# Designing a minibinder against endonuclease YncB

The target is endonuclease YncB, a thermonuclease family protein from Hyphomicrobiales.

Target sequence: MRAVNHSFSNLTFVGTALAIITLTTPAITMPICTGGDRAARQVTCIVDGDTGWERGRKWRAKGVDTPEISHADCAAEKHAGIAARDRLRELMAGGYEIEWSGARGSFGRDLVTVRLADGRDAGQVLITQGLSQPWPNDGNPWC

Starting binder: QAEDDYRRMRNKFRRLVRQLEADFAASGDSGDRRRLLRAQLRDAQQEFRDAESDFLDDRRARRLAAQQ

The predicted pose of the binder on its target:
Amino acid sequence: MRAVNHSFSNLTFVGTALAIITLTTPAITMPICTGGDRAARQVTCIVDGDTGWERGRKWRAKGVDTPEISHADCAAEKHAGIAARDRLRELMAGGYEIEWSGARGSFGRDLVTVRLADGRDAGQVLITQGLSQPWPNDGNPWC
Amino acid sequence: QAEDDYRRMRNKFRRLVRQLEADFAASGDSGDRRRLLRAQLRDAQQEFRDAESDFLDDRRARRLAAQQ
Repeated sequence: MRAVNHSFSNLTFVGTALAIITLTTPAITMPICTGGDRAARQVTCIVDGDTGWERGRKWRAKGVDTPEISHADCAAEKHAGIAARDRLRELMAGGYEIEWSGARGSFGRDLVTVRLADGRDAGQVLITQGLSQPWPNDGNPWC
Repeated sequence: QAEDDYRRMRNKFRRLVRQLEADFAASGDSGDRRRLLRAQLRDAQQEFRDAESDFLDDRRARRLAAQQ
């Protein structure tokens, strides 16, 4: 009157097997930019959540305004900026292309879309995740 | 030559800020126009600070190379 013994053993065995999590190799994140002469060194690296370099060519993600790191207005903005930068680095490590719009900002940054391998716009992903905001906007929501 | 390029960029930035401030003063009560002008002013300031950081990084790199 105890048909539970085999079921209990099977559930324990199955549960133990399912608890062995498949270890995945961490994605290689994009490097953070350091040092000068970036054009001459032809670097590919990330400055912050909306600015980077692609083979020595500086770009700016259009339509978004990501929290600042170096010139943050408050500590909360700086922390959000670091989070946005690191999230962008993760997104791009999965594969991306830079879509050069042909337009430039007033001081020579190329305005681009960072197109992820799955077709998403990385800047819009950051907005959806609360790590960036649309441009134009009403100011600094992180402070 | 790099210092001259930086000076021209700084002067261009100052002119752009002055124009945006004048446009803001002239914008009346249009909330959307004022919001756009404030965003453009912040963007200009951020872009100039970013370009200035590049200039300073490049100058530092030149100074380190000269020490070797």

All structures and changes in binding described here come from prediction, not measurement.

## Helix 2 and the target's charged residues

Q: On binder helix 2, Q46 hydrogen-bonds to target E68, while R8 (helix 1) and A51 (helix 2) make no lasting contact. What does R8A+Q46K+A51Y do?

A: Computed binding goes up, and this mutant becomes the best design so far. K46 forms salt bridges with target D50, D65 and E68 and hydrogen-bonds to the T66 backbone, despite lying near target R60. A8 and Y51 stay off the target. A positive charge among acids is the likeliest explanation, though no swap is tested alone.

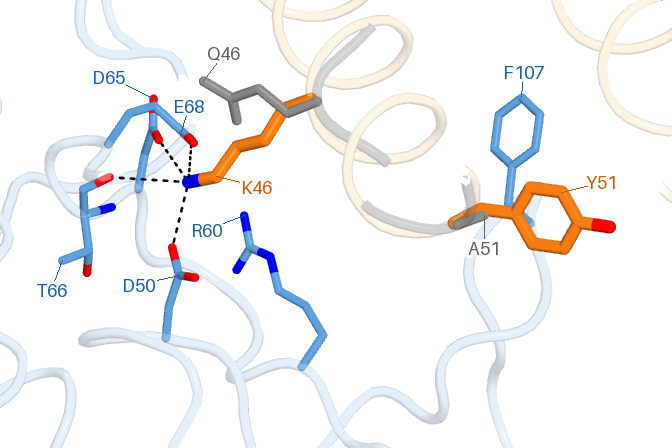
Q46K and A51Y near target D50, D65, E68 and F107, with old side chains gray, new ones orange and target residues blue. Here and below, any dashes link polar atoms that lie close in one sampled model; the discussion ignores those that don't recur across predictions.

Q: Binder R42 pairs with target D65, and binder D43 pairs with R60 while resting on W135. How does R42Y+D43A fare?

A: It is computed to be unfavorable. Y42 still touches D65 and A43 touches W135, but neutral side chains cannot make the salt bridges, which probably accounts for the decline.

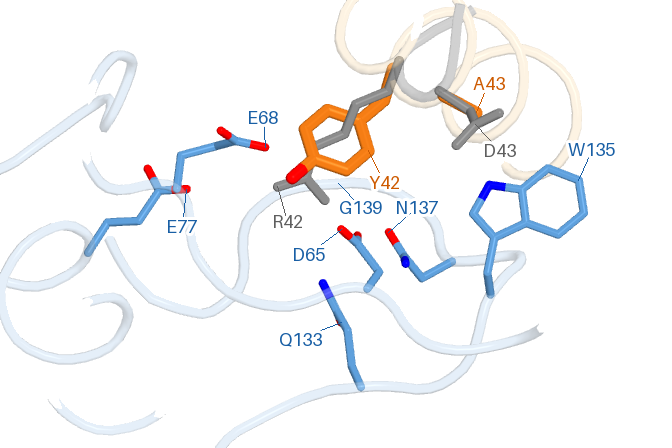
R42Y and D43A beside target D65, W135 and N137.

Q: Binder F13, on helix 1, lies against target F107. K46 sits among the target's acids, and D54 pairs with target R38 and K58. What follows from F13M+K46H+D54E?

A: Computed binding goes down sharply. M13 still meets F107, but E54 keeps only R38. H46 touches E68 and hydrogen-bonds to target D48 without forming salt bridges. Histidine is mostly uncharged, so weaker charge pairing may contribute.

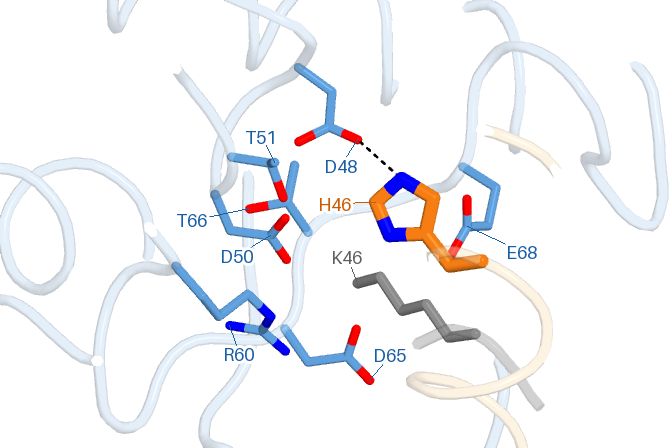
K46H among target D48, D50, D65 and E68.

Q: Near K46 and its acidic partners, binder E47 hydrogen-bonds to the backbone of target S106 and F107, and binder D50 pairs with K58 and R109. What about K46L+E47K+D50S?

A: The mutant is computed to be strongly unfavorable, and it cannot be placed reliably on the target. There are no new contacts to interpret, but removing or reversing these neighboring charges plausibly spoils the match.

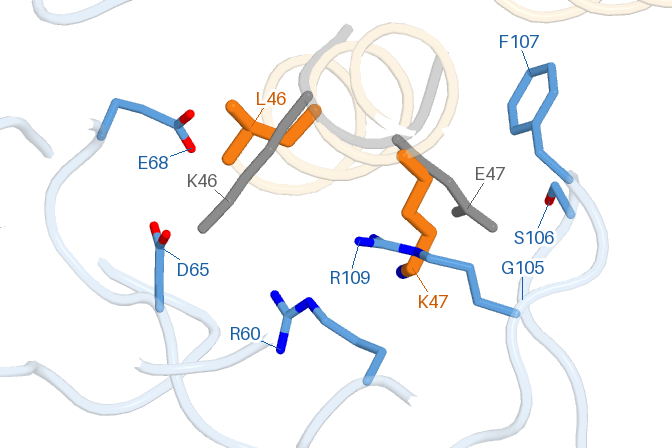
E47K and K46L, overlaid on the earlier design's pose, near target E68, S106, F107 and R109.

## F107 and the middle of helix 2

Q: Binder M9 and L16, on helix 1, both touch target F107, and Q40, on helix 2, touches W135. Where does M9E+L16Y+Q40M lead?

A: To a large drop in computed binding. Y16 touches F107 and hydrogen-bonds to S106, and M40 stays on W135, but E9 only grazes F107. Binder F48 also leaves that ring, and K46 loses D65. Disturbed nonpolar packing around F107 may be responsible.

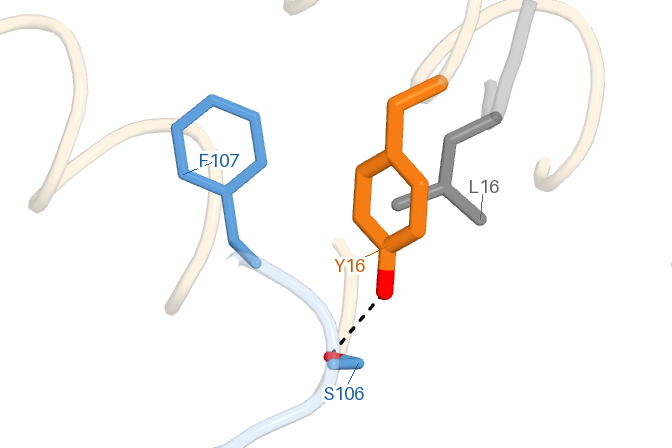
L16Y beside target S106 and F107.

Q: Binder K46 binds the acidic cluster in the model, R49 rests on target H71, and D58 hydrogen-bonds to the backbone of target D37. What is the effect of K46R+R49E+D58E?

A: Computed binding goes down steeply. R46 keeps D65 and E68 but not target D50, E49 stays on H71, and E58 hardly reaches D37. Binder D50 also loses K58. Keeping a positive charge at 46 does not protect this combination, although any of the swaps could carry the cost.

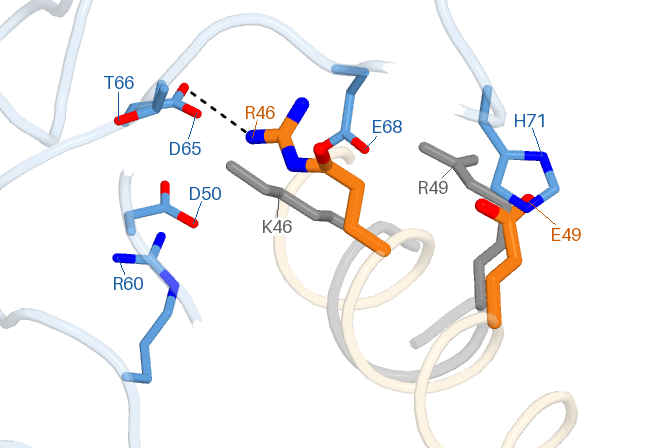
K46R and R49E near target D65, E68 and H71.

Q: Binder K46 faces target acids, while D54 faces the basic R38 and K58. What happens with K46Q+D54Y?

A: This pair is computed to be very unfavorable, with no dependable binding arrangement. The starting design does dock with Q46, which casts suspicion on Y54 or on losing both charges together.

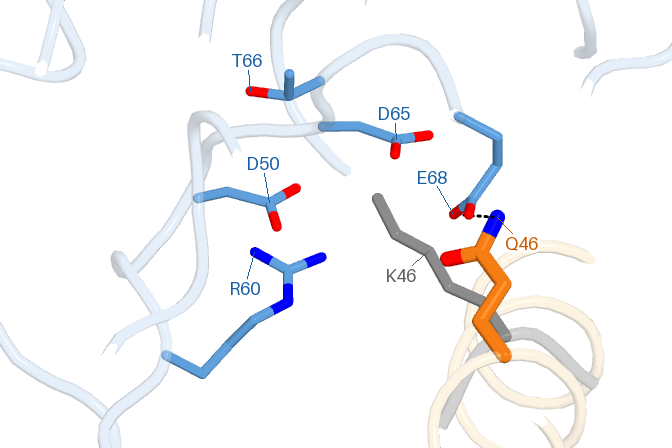
K46Q near target D50, D65 and E68.

Q: Binder K46, D50 and D54 line one face of helix 2, pairing with target residues such as E68, R109 and R38, respectively. How does K46P+D50S+D54W turn out?

A: Computed binding goes down greatly, and the binder's position is left uncertain. The swaps erase that row of charges, and a proline in mid-helix may also distort the backbone.

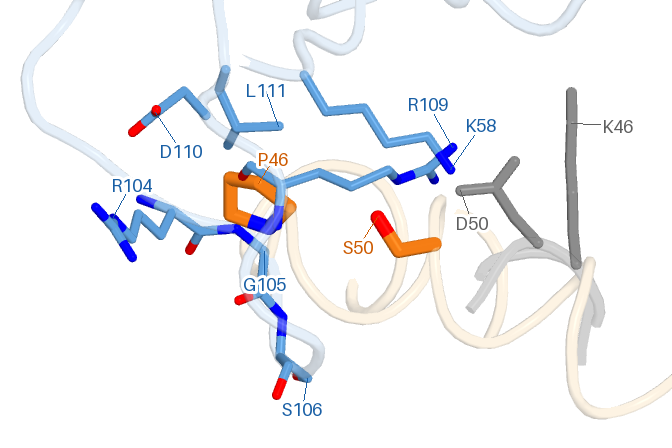
K46P and D50S, overlaid on the earlier design's pose, with target K58, S106 and R109.

Q: Binder F48 touches target F107, D54 pairs with R38 and K58, and D57 also pairs with R38. What comes of F48W+D54E+D57E?

A: The result is computed to be highly unfavorable. W48 scarcely meets F107, E54 touches R38 without a salt bridge, and E57 hydrogen-bonds to the G35 backbone instead. The acids keep their charge but lose their pairings, suggesting that length matters here.

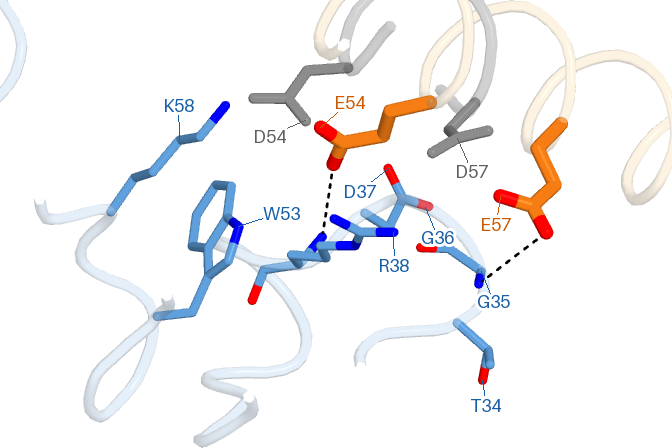
D54E and D57E near target G35, R38 and K58.

Q: The binder's own R38, on helix 2, has no persistent target contact, whereas K46 pairs with target D50, D65 and E68. What does R38H+K46W bring?

A: Computed binding goes down. H38 stays clear of the target, while W46 lies against R60, E68 and R109 and hydrogen-bonds to E68. The ring's packing apparently does not repay the lost salt bridges.

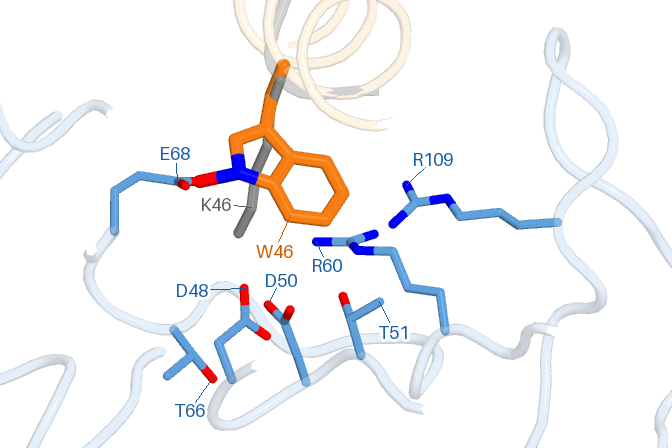
K46W among target R60, E68 and R109.

## Both helices at the S106–F107 loop

Q: On helix 1, binder K12 hydrogen-bonds to the target's S106 backbone and F13 touches F107. How does K12S+F13L compare with the best design so far?

A: It is computed to be much less favorable. Neither smaller side chain keeps a steady contact, and binder F48 loses F107 too. Helix 1 seems to help hold this loop against helix 2.

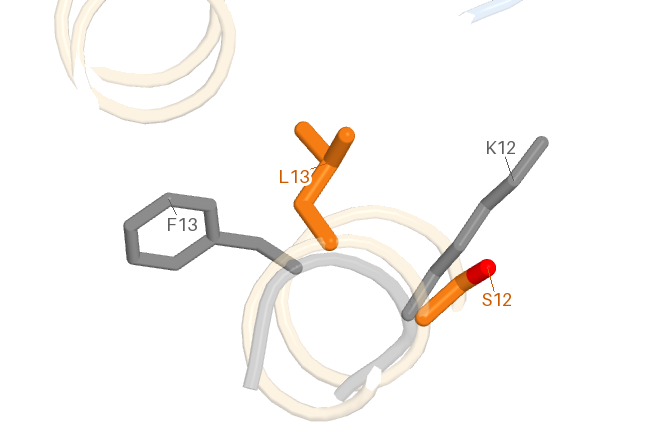
F13L and K12S, with the old binder overlaid on the new pose and no target residue near enough to draw.

Q: Binder L16 touches target F107, and binder D50 pairs with K58 and R109. Which way does L16G+D50Q move things?

A: Downward, in computed binding. G16 loses the ring, while Q50 hydrogen-bonds to target D48, T51 and R109. These neutral bonds may be a poor trade for salt bridges, and glycine tends to loosen a helix.

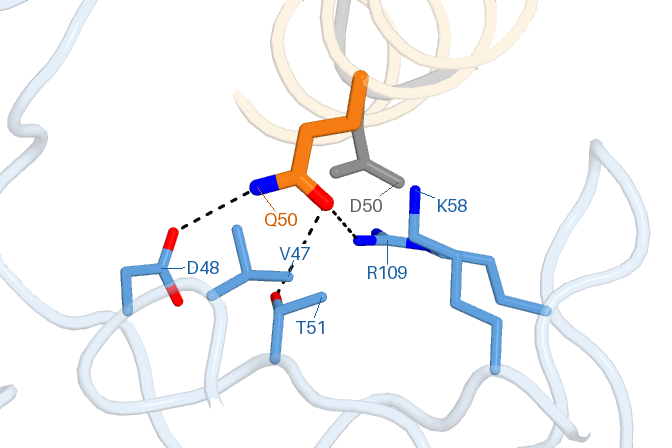
D50Q near target D48, T51, K58 and R109.

Q: Binder A39 nestles against target W135 and P136, and E47 hydrogen-bonds to the S106–F107 backbone. What is the outcome of A39V+E47R?

A: Computed binding goes down heavily, and no trustworthy complex emerges. Valine may crowd the spot that alanine fills. Arginine cannot accept hydrogen bonds as glutamate does, and it could repel the nearby target R109.

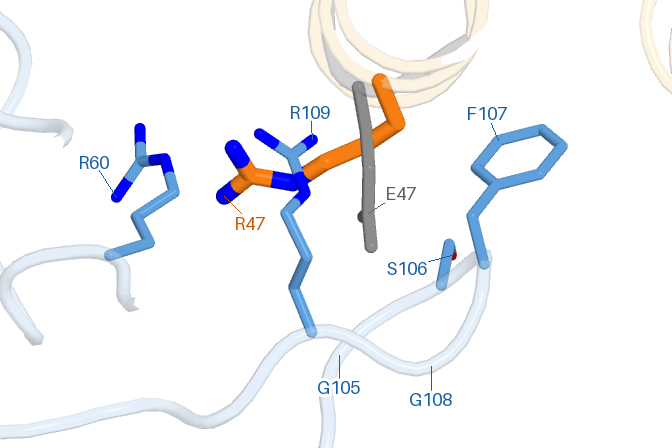
E47R beside target S106, F107 and R109.

Q: Binder K46 pairs with the acidic cluster, and its neighbor E47 holds the S106–F107 backbone. What does K46E+E47I change?

A: It is computed to be severely unfavorable. E46 gains a salt bridge with R60 but sits near the like charges of target D50, D65 and E68. I47 touches S106, F107 and R109 without the hydrogen bonds. Repulsion and lost backbone bonding probably both contribute.

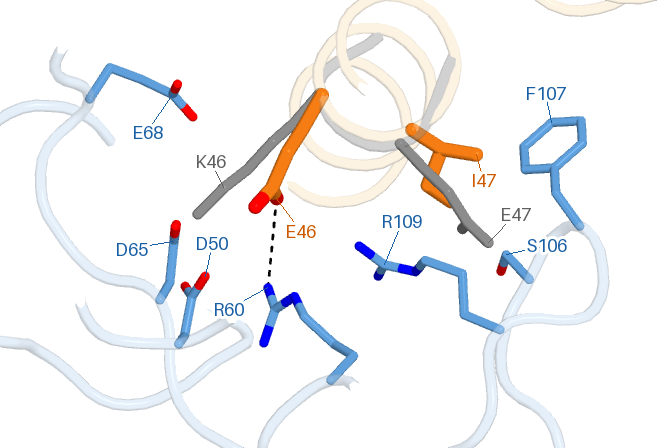
K46E and E47I among target R60, D65, E68, F107 and R109.

Q: Binder N11, on helix 1, has no lasting contact, and A44, on helix 2, only brushes target F107. What results from N11R+A44L?

A: The pair is computed to be favorable and is carried forward in the best design so far. L44 now packs against F107, as does binder Y51, while R11 stays off the target. Fuller nonpolar cover of the ring is the likely reason, though R11 could help indirectly.

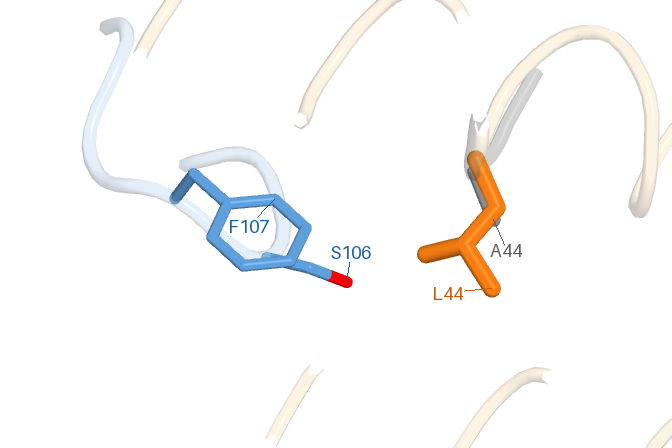
A44L beside target S106 and F107.

## Along the length of helix 2

Q: Toward the start of helix 2, binder R35 forms a salt bridge with target D138, and D43 forms one with R60. How does R35F+D43E perform?

A: Computed binding goes up, making this the best design so far. F35 gives up the salt bridge and lies across P136, N137 and D138. E43 reaches both R60 and R109 and touches W135, despite being close to D65. Broader packing, longer reach or both could explain the gain.

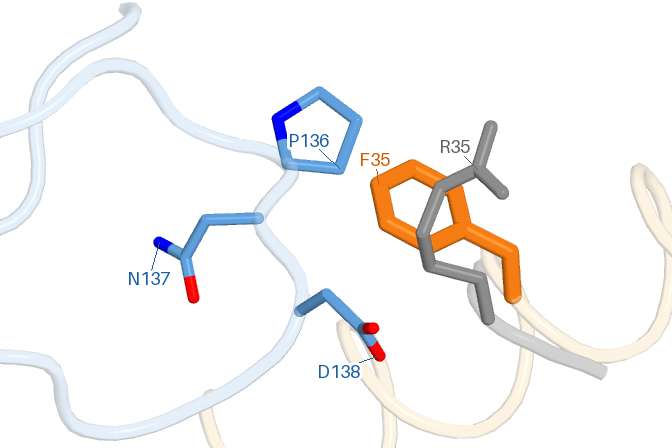
R35F beside target P136, N137 and D138.

Q: Binder K12 hydrogen-bonds to the S106 backbone, and A61, far along helix 2, just skims target G36 and D37. What does K12R+A61V do?

A: Computed binding is essentially unchanged, so the swaps are not kept. R12 preserves the hydrogen bond, and V61 sits against G36 and D37. The added contact at this edge appears to matter little.

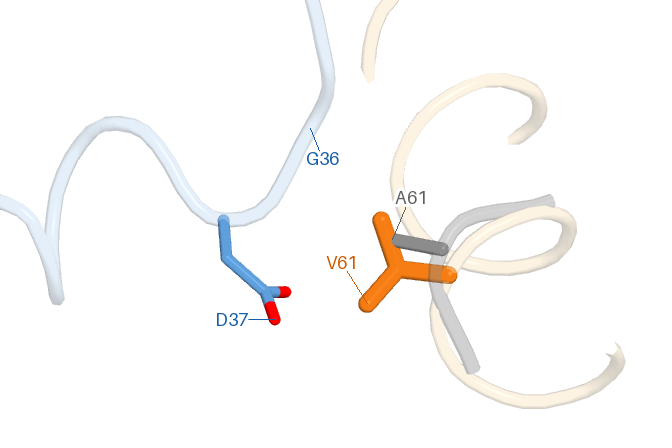
A61V beside target G36 and D37.

Q: Binder F48 rests against target F107, and R49 against H71. How does F48L+R49S fare?

A: Computed binding goes down markedly. S49 still touches H71, but L48 loses F107, as does binder Y51, and D54 loses target R38. F48 may support the packing around F107, though the swap at 49 could also contribute.

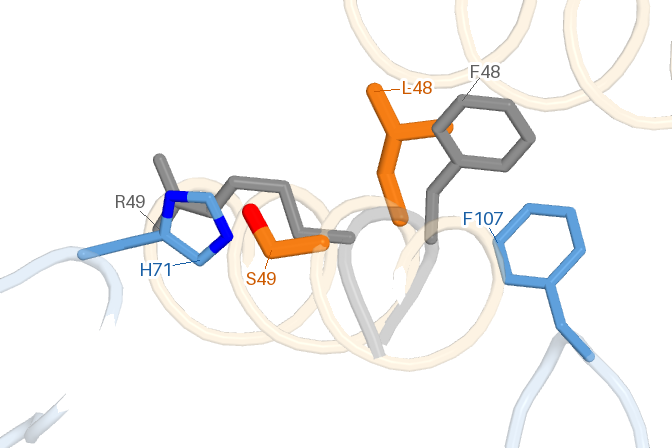
R49S and F48L near target H71 and F107.

Q: Binder D50 pairs with target K58 and R109, and Y51 touches F107. What is the effect of D50W+Y51M?

A: The mutant is computed to be far less favorable. W50 lies against target V47, K58 and R109, and M51 keeps F107. The lost salt bridges are a probable cause, since every mutant that removes this aspartate does worse, although always alongside other swaps.

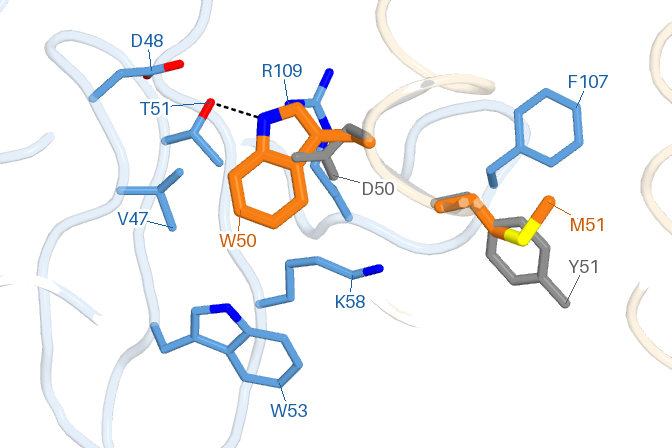
D50W and Y51M near target V47, K58, F107 and R109.

## What the target wants from a binder

The best design overall carries R8A+N11R+R35F+D43E+A44L+Q46K+A51Y, and its computed binding is far above that of the start, with a confidently modelled interface.

Final binder: QAEDDYRAMRRKFRRLVRQLEADFAASGDSGDRRFLLRAQLRELQKEFRDYESDFLDDRRARRLAAQQ

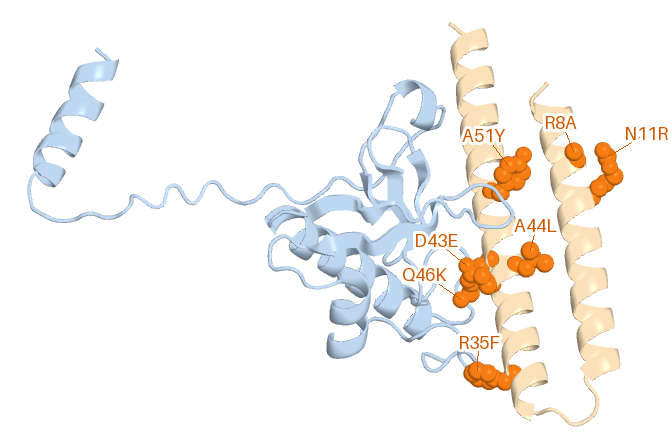
The final complex, with the target pale blue, the binder pale orange and side chains that differ from the start as orange spheres.

The predictions favor matched charges along binder helix 2, although swaps were always tested in groups, so single-position preferences are inferences. Lysine at 46 suits target D65 and E68. Glutamate at 43 reaches R60 and R109, and glutamate at 47 holds the S106 backbone. Aspartates at 50, 54 and 57 meet the basic patch of target R109, K58 and R38.

They also favor nonpolar packing at two target loops. Binder M9, F13, L44, F48 and Y51 surround F107, with K12 bonding to the neighboring backbone. At the W135–D138 loop, the preferred design has an aromatic residue at 35, a small alanine at 39 and an arginine at 42 that hydrogen-bonds to N137.

The predictions argue against reversing the charges at 46 and 47, trading salt bridges for bulky rings at 46 or 50, lengthening the acids at 54 and 57, and shrinking the side chains that cover target F107.